# Nanobody variants against human ASPDH

The target was human aspartate dehydrogenase domain-containing protein (ASPDH).

Target sequence: MADRGPWRVGVVGYGRLGQSLVSRLLAQGPELGLELVFVWNRDPGRMAGSVPPSLQLQNLAALGERRPDLVVEVAHPKIIHESGAQILRHANLLVGSPSALSDQTTERQLLEASQHWDHAVFVARGALWGAEDIRRLDAAGGLRSLRVTMATHPDGFRLEGPLAAAHSPGPCTVLYEGPVRGLCPFAPRNSNTMAAAALAAPSLGFDGVIGVLVADTSLTDMHVVDVELSGPRGPTGRSFAVHTRRENPAEPGAVTGSATVTAFWQSLLACCQLPSRPGIHLC

Starting nanobody, numbered sequentially along the chain: QVQLQESGGGLVQPGSSLRLSCAASGFTFSNQRMNWVRQAPGKGPEWVSNINSGGDYTHYKTSVKGRFSISRDNPSKTLYLQMNSLRPEDSAVYYCATEESQWAFDSRGQGTQVTVSS

Co-folded model of the target and the binder:
Amino acid sequence: MADRGPWRVGVVGYGRLGQSLVSRLLAQGPELGLELVFVWNRDPGRMAGSVPPSLQLQNLAALGERRPDLVVEVAHPKIIHESGAQILRHANLLVGSPSALSDQTTERQLLEASQHWDHAVFVARGALWGAEDIRRLDAAGGLRSLRVTMATHPDGFRLEGPLAAAHSPGPCTVLYEGPVRGLCPFAPRNSNTMAAAALAAPSLGFDGVIGVLVADTSLTDMHVVDVELSGPRGPTGRSFAVHTRRENPAEPGAVTGSATVTAFWQSLLACCQLPSRPGIHLC
Amino acid sequence: QVQLQESGGGLVQPGSSLRLSCAASGFTFSNQRMNWVRQAPGKGPEWVSNINSGGDYTHYKTSVKGRFSISRDNPSKTLYLQMNSLRPEDSAVYYCATEESQWAFDSRGQGTQVTVSS
């Protein structure tokens, strides 16, 4: 049998997470059977001096010339909306912005491209602690309620539409409370953990998982995620329930906490070990 | 085509109760999670509550939990919102919505006005 060469990995996005992934791929990739074959960023100047010129892709539409096996998106849901299906023509796709899947047209387009070109859509679990436990509970019919509360300093938000005009009159303000689908378009960079929860719990989905977005001025160096779930009522009227609270150190104004960078690297490694099959898979 | 008709609103004093109804047609009502959404003048839409297709699991916005109760009658294709202990901040136009119509807006009904004023 012919020996398969290293997995060819392209990175789309060169912000904090993209820079970390590129650094890890260059340093550790070869020993893990991974080869970085391109980096693309909307602002190519961000790559100058830190990404070897041979790896810099100038036009995302030309990604097929690099023959990637996996393209990792760590940029913005807009890339998934606009280019996700085209990427899937050439490679498996790891979505770092799962909030993009709250758009039903995008989800349908990705599924159709995945099936047509026989490439997988992988979704990073990001900052969602306990994602596999949630998924197993949901698959067993044991999940009835899932509520995700994300709290951070207002400077850590990148809000759009009606939420962009929202004021934070007190030290702790609830900016949104409702189904995750209603938040994702207006907090595309700050709803990814909630989107991951919706994908982990398909019995509830984006319309059944409740998201709460909180601006808290006391959280100058911390992101907080509370996950509350419950199962069906038993004969005694009691339900199985779990409440987790994750406190994740973050630099002031950061969108992504430091522990999330490591978790994303683990998702990338997991994707590379999975068989390529059509559909959307949480990693 | 999804059609939703809300009723049961009115002008009431604080502490009063109202029961809203939503008549649904044009889709398989019993397969849909249903929502109540409200919109006060000059503000964006606000999710209030939802109920699963079977009617046995409900969720509420924190500010209404314990005061409002969502229910459904699948045979009559009707969604309800029982609103108790009404407060002035509950004043809004109330809409019922499917998962899809909540975001598409072209399937919304006219809504029903609730005004809570002393």

All structures and binding outcomes here were predicted by computation, and none was measured.

1. Swapping the binder's His59 to Ile, in CDR2, made predicted binding weaker. The histidine had rested against target Ile210, whereas the isoleucine variant could not be placed reliably on the target. A hydrophobic neighbour was evidently not enough to suit this branched, nonpolar side chain, and the starting nanobody remained the working design.

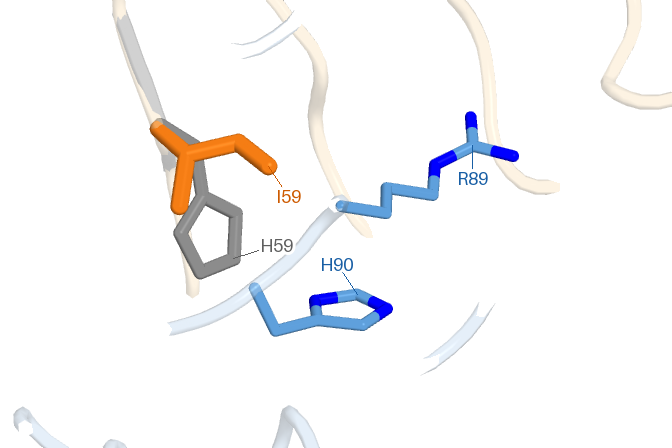
His59 to Ile, with the old binder overlaid on the new pose, showing the old side chain in gray, the new one in orange and target Arg89 and His90 in blue. These views use one predicted model apiece and draw its polar contacts as dashes; the text follows the consensus of the predictions, so the two can differ.

2. With His59 to Asn, computed binding went up sharply. Asparagine kept the contact with target Ile210, while binder Arg33 lost its hydrogen bond to the backbone of target Leu204. A compact polar side chain may have fitted better, though the contacts did not explain so large a gain. Asn59 was carried forward.

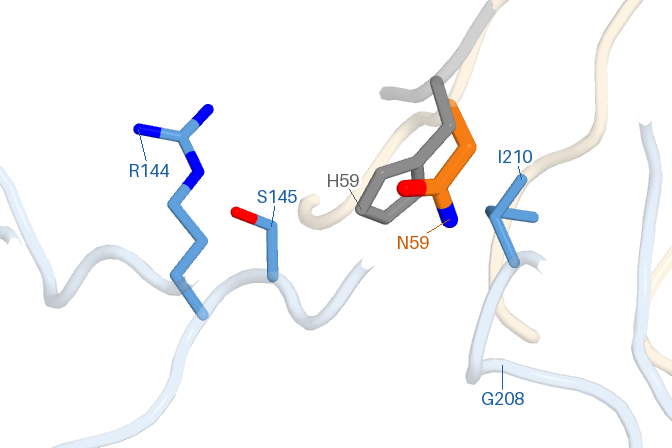
His59 to Asn, with target Arg144, Ser145, Gly208 and Ile210.

3. The CDR2 swap Asp56 to Lys left predicted binding about the same. Aspartate had made no lasting target contact, and lysine brought a positive charge close to the similarly charged target Arg144. Elsewhere, binder Tyr57 met target Leu204, binder Gln102 met target Tyr176, and binder Asn59 hydrogen-bonded to the backbone of target Gly208. These gains may have offset the repulsion. Asp56 stayed.

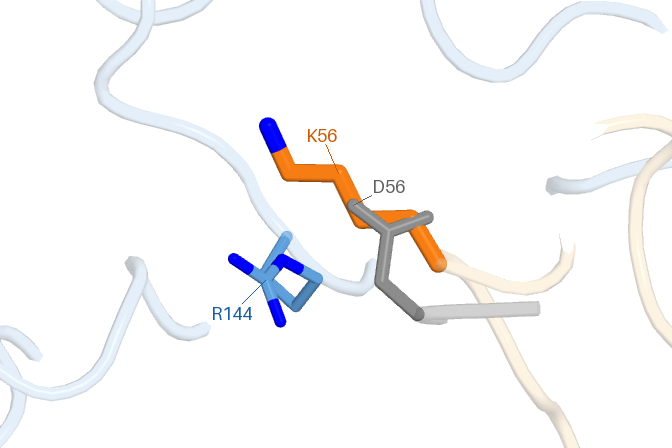
Asp56 to Lys, with target Arg144.

4. In CDR3, Gln102 to Ser was predicted to be tolerated, without benefit. Glutamine had only grazed target Tyr176, and serine found no regular partner. Binder Tyr57 gained contact with target Pro232 and a hydrogen bond to the backbone of target Arg233, but binder Arg33 and Asn50 both let go of target Asp207. The trade appeared even, and the swap was not kept.

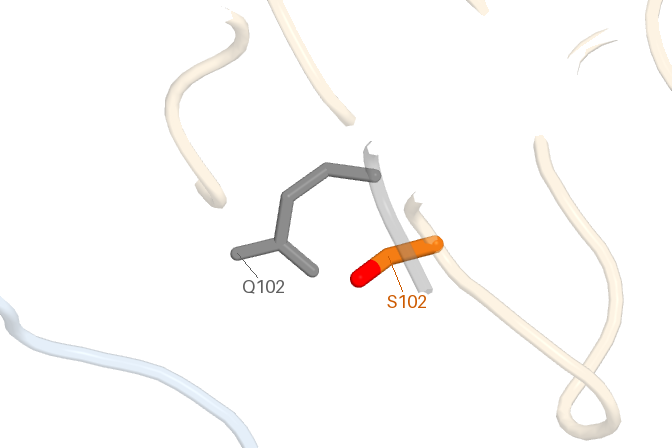
Gln102 to Ser, with the old binder overlaid on the new pose and no target residue near enough to draw.

5. Gln102 to Ala was favored by the calculation. The marginal contact with target Tyr176 disappeared, alanine made no steady contact of its own, and the rest of the interface was unchanged. The contacts therefore offered no explanation, although an effect on the shape of CDR3 was possible. Ala102 joined the working design.

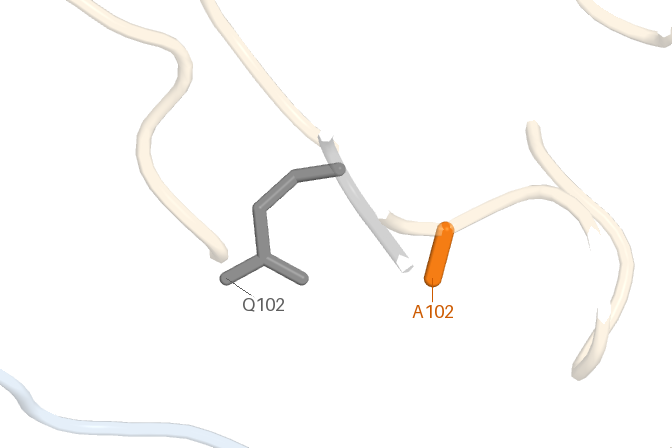
Gln102 to Ala, with the old binder overlaid on the new pose and no target residue within drawing range.

6. Changing Trp103 to Ser, also in CDR3, made little difference to computed binding. Tryptophan had lain against target Tyr176, Pro179 and Gly182, whereas serine touched target Arg181 and hydrogen-bonded to target Asp207. Binder Arg33 lost contact with target Gly208. Binder Phe105 took over the contacts with Tyr176 and Gly182, which suggested that a nearby ring compensated for the missing one. Trp103 was retained.

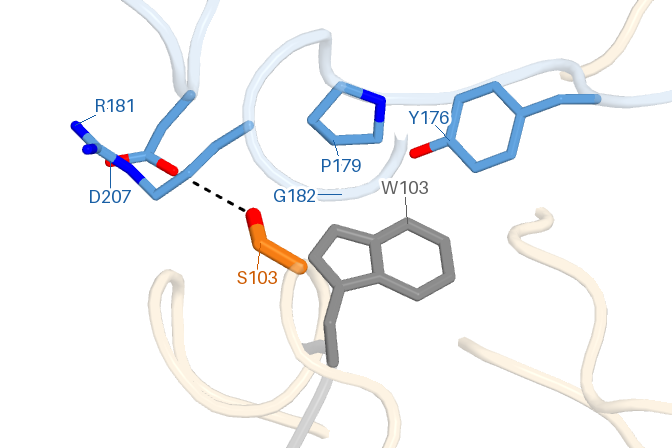
Trp103 to Ser, with target Tyr176, Pro179, Arg181, Gly182 and Asp207.

7. The CDR1 swap Arg33 to Ile was predicted to be severely damaging. Arginine had lain along target Asp207 and Gly208, and with isoleucine no dependable binding arrangement emerged. A shorter side chain that branches next to the backbone may have fitted poorly against this target loop. The working design kept Arg33.

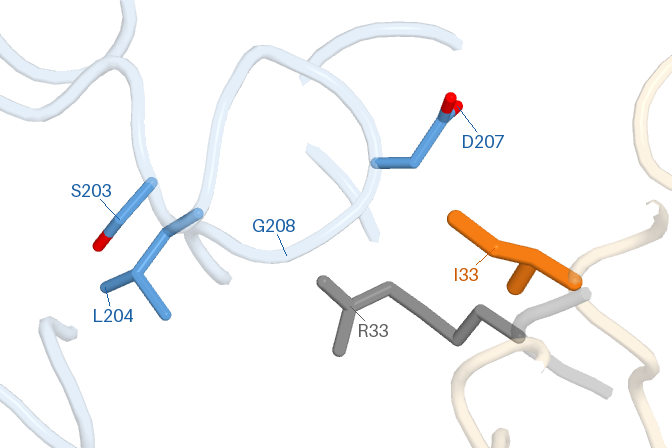
Arg33 to Ile, with target Ser203, Leu204, Asp207 and Gly208.

8. After Glu100 to Ala, in CDR3, predicted binding was slightly stronger. Glutamate had lacked a steady partner, while alanine's methyl group settled against the nonpolar ring of target Pro179. Binder Ser101 reached target Gly182, and the backbone of binder Asp56 hydrogen-bonded to target Arg144. Binder Tyr57 lost its hydrogen bond to that arginine but met target Leu204, and binder Arg33 left target Gly208. Binder Glu99 also no longer sat near target Asp207, so reduced repulsion between acids may have helped. Ala100 was adopted.

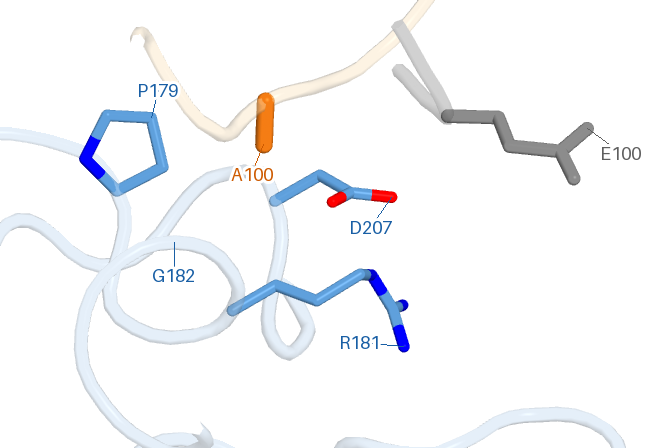
Glu100 to Ala, with the old binder overlaid on the new pose, beside target Pro179, Arg181, Gly182 and Asp207.

9. Computed binding went down with Trp103 to Met. By this step the tryptophan rested on Pro162 and Phe186, in helical parts of the target, and methionine held neither. Among other shifts, binder Tyr57 moved from target Leu204 to Pro232 and Arg233, and binder Asn50 and Asp56 lost their hydrogen bonds to the target. The ring may have mattered more in its new location than when serine replaced it in step 6. The swap was dropped.

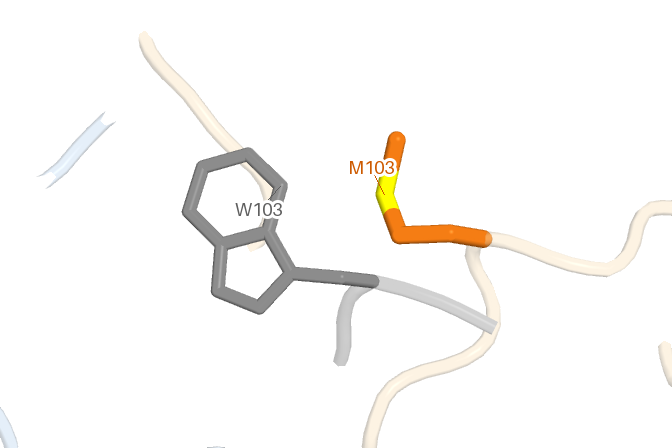
Trp103 to Met, with the old binder overlaid on the new pose and no target residue close enough to show.

10. Arg33 to Met was roughly neutral in the calculation. Methionine leaned on target Asp207 as arginine had, implying that a long side chain could serve here without a positive charge. Target Arg147 exchanged a hydrogen bond with the backbone of binder Tyr60 for one with binder Thr62. Binder Ala100 reached target Arg181, while binder Tyr57 left target Arg144. The working design was unchanged.

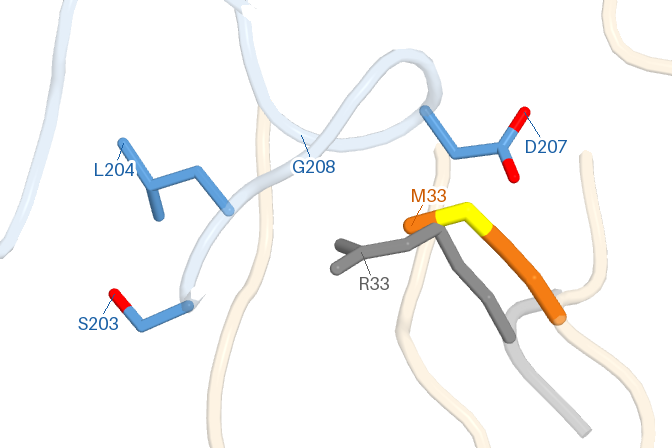
Arg33 to Met, with target Ser203, Leu204, Asp207 and Gly208.

11. The variant carrying Arg33 to Trp was predicted to bind more tightly. Arginine had been touching only target Asp207, whereas tryptophan also covered the adjacent Gly208, with no change elsewhere. Glycine leaves its backbone accessible, which probably suited the broad, flat indole ring. Trp33 was carried forward.

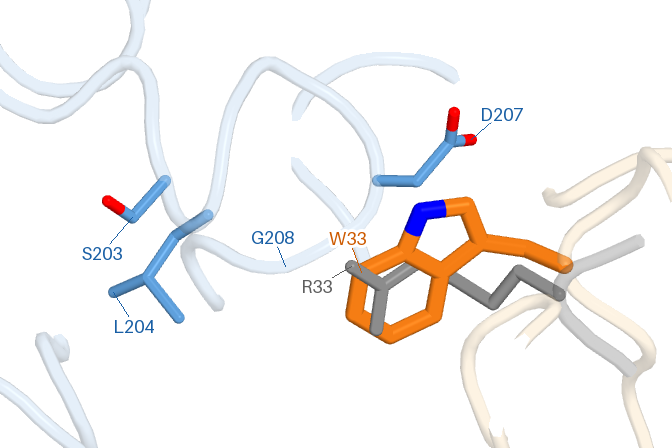
Arg33 to Trp, with target Ser203, Leu204, Asp207 and Gly208.

12. Trp103 to Phe was disfavored by the calculation. Phenylalanine preserved the tryptophan's contacts with target Pro162, Leu163 and Phe186 and added Tyr176. Binder Ala102 and Ala104 also reached this patch, and binder Tyr57 hydrogen-bonded to target Arg144. These added contacts did not explain the decline, though the larger indole may have fitted the surface better. Trp103 stayed.

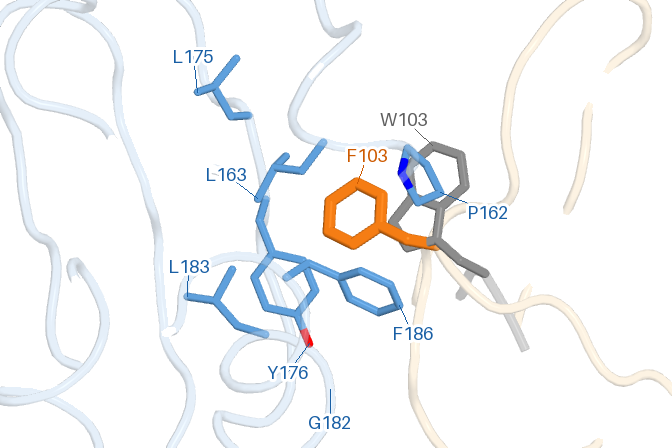
Trp103 to Phe, with target Pro162, Leu163, Leu175, Tyr176, Gly182, Leu183 and Phe186.

13. With Trp33 to Ser, the nanobody was predicted to bind more weakly. Serine still touched target Asp207 but no longer reached Gly208. Binder Trp47 gained contact with target Glu177, and binder Tyr57 hydrogen-bonded to target Arg144, apparently without making up for the lost ring. The working design kept Trp33.

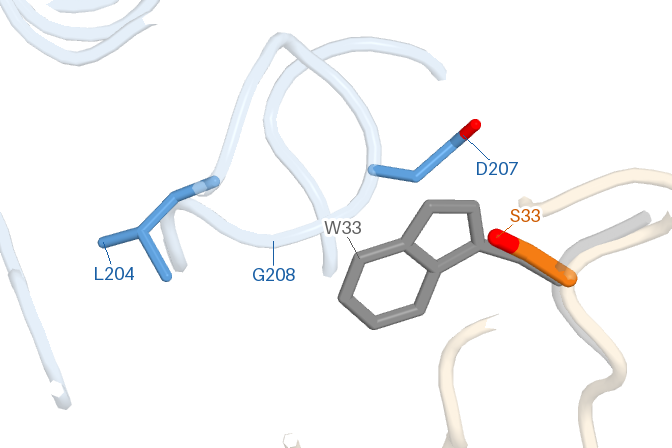
Trp33 to Ser, with target Leu204, Asp207 and Gly208.

14. Swapping Asn59 to Gln sent computed binding down steeply. Both amides touched target Ile210, but asparagine by now hydrogen-bonded to the backbone of target Gly208, whereas glutamine bonded to that of target Arg144, as did binder Tyr57. Binder Trp47 and Glu99 gained contacts, while binder Ala100 and Trp103 lost target Pro179 and Pro162, respectively. The extra methylene probably redirected the amide and disturbed the fit as far away as CDR3. Asn59 was retained.

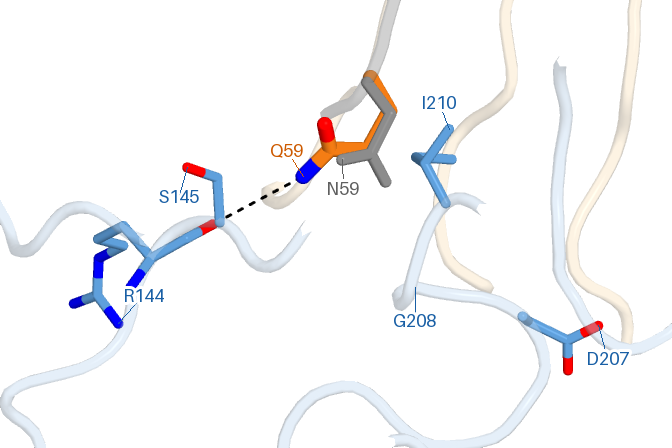
Asn59 to Gln, with target Arg144, Ser145, Asp207, Gly208 and Ile210.

The best design overall came from step 11 and combined Arg33 to Trp, His59 to Asn, Glu100 to Ala and Gln102 to Ala. Its predicted binding was far stronger than that of the starting nanobody, and its interface was modelled with confidence.

Final sequence: QVQLQESGGGLVQPGSSLRLSCAASGFTFSNQWMNWVRQAPGKGPEWVSNINSGGDYTNYKTSVKGRFSISRDNPSKTLYLQMNSLRPEDSAVYYCATEASAWAFDSRGQGTQVTVSS

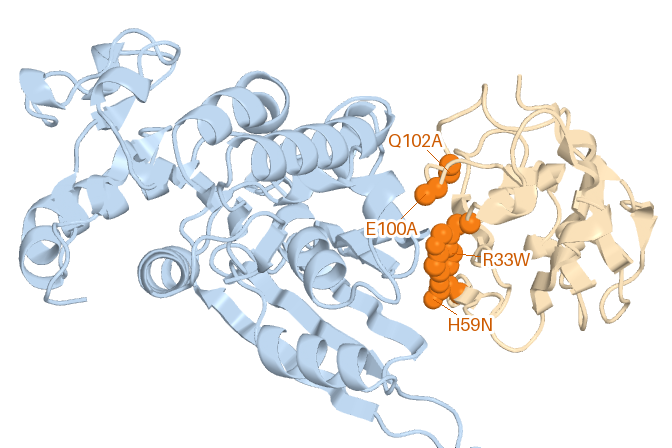
The final complex, with the target in pale blue, the binder in pale orange and side chains that differ from the start as orange spheres.

Against the target's Asp207–Gly208 loop, the predictions favored a broad aromatic ring at binder position 33 and a short amide at 59, which bonded to the loop's backbone and touched target Ile210. In CDR3 they favored alanine at 100, against target Pro179 and Arg181, alanine at 102, and tryptophan at 103, on the hydrophobic patch of target Pro162, Leu163 and Phe186.

Binder residues that were never varied carried the rest of the modelled interface. The rings of Trp47 and Tyr57 lay around target Pro179 and Leu204, respectively, and Ser101 touched target Gly182. Asn50 hydrogen-bonded to the backbone of target Asp207, the Tyr60 backbone bonded to target Arg147, and Lys61 and Thr62 held target Glu177 through a salt bridge and hydrogen bonds.

The predictions argued against isoleucine at binder position 33 or 59, glutamine at 59, serine in place of Trp33, and methionine or phenylalanine in place of Trp103.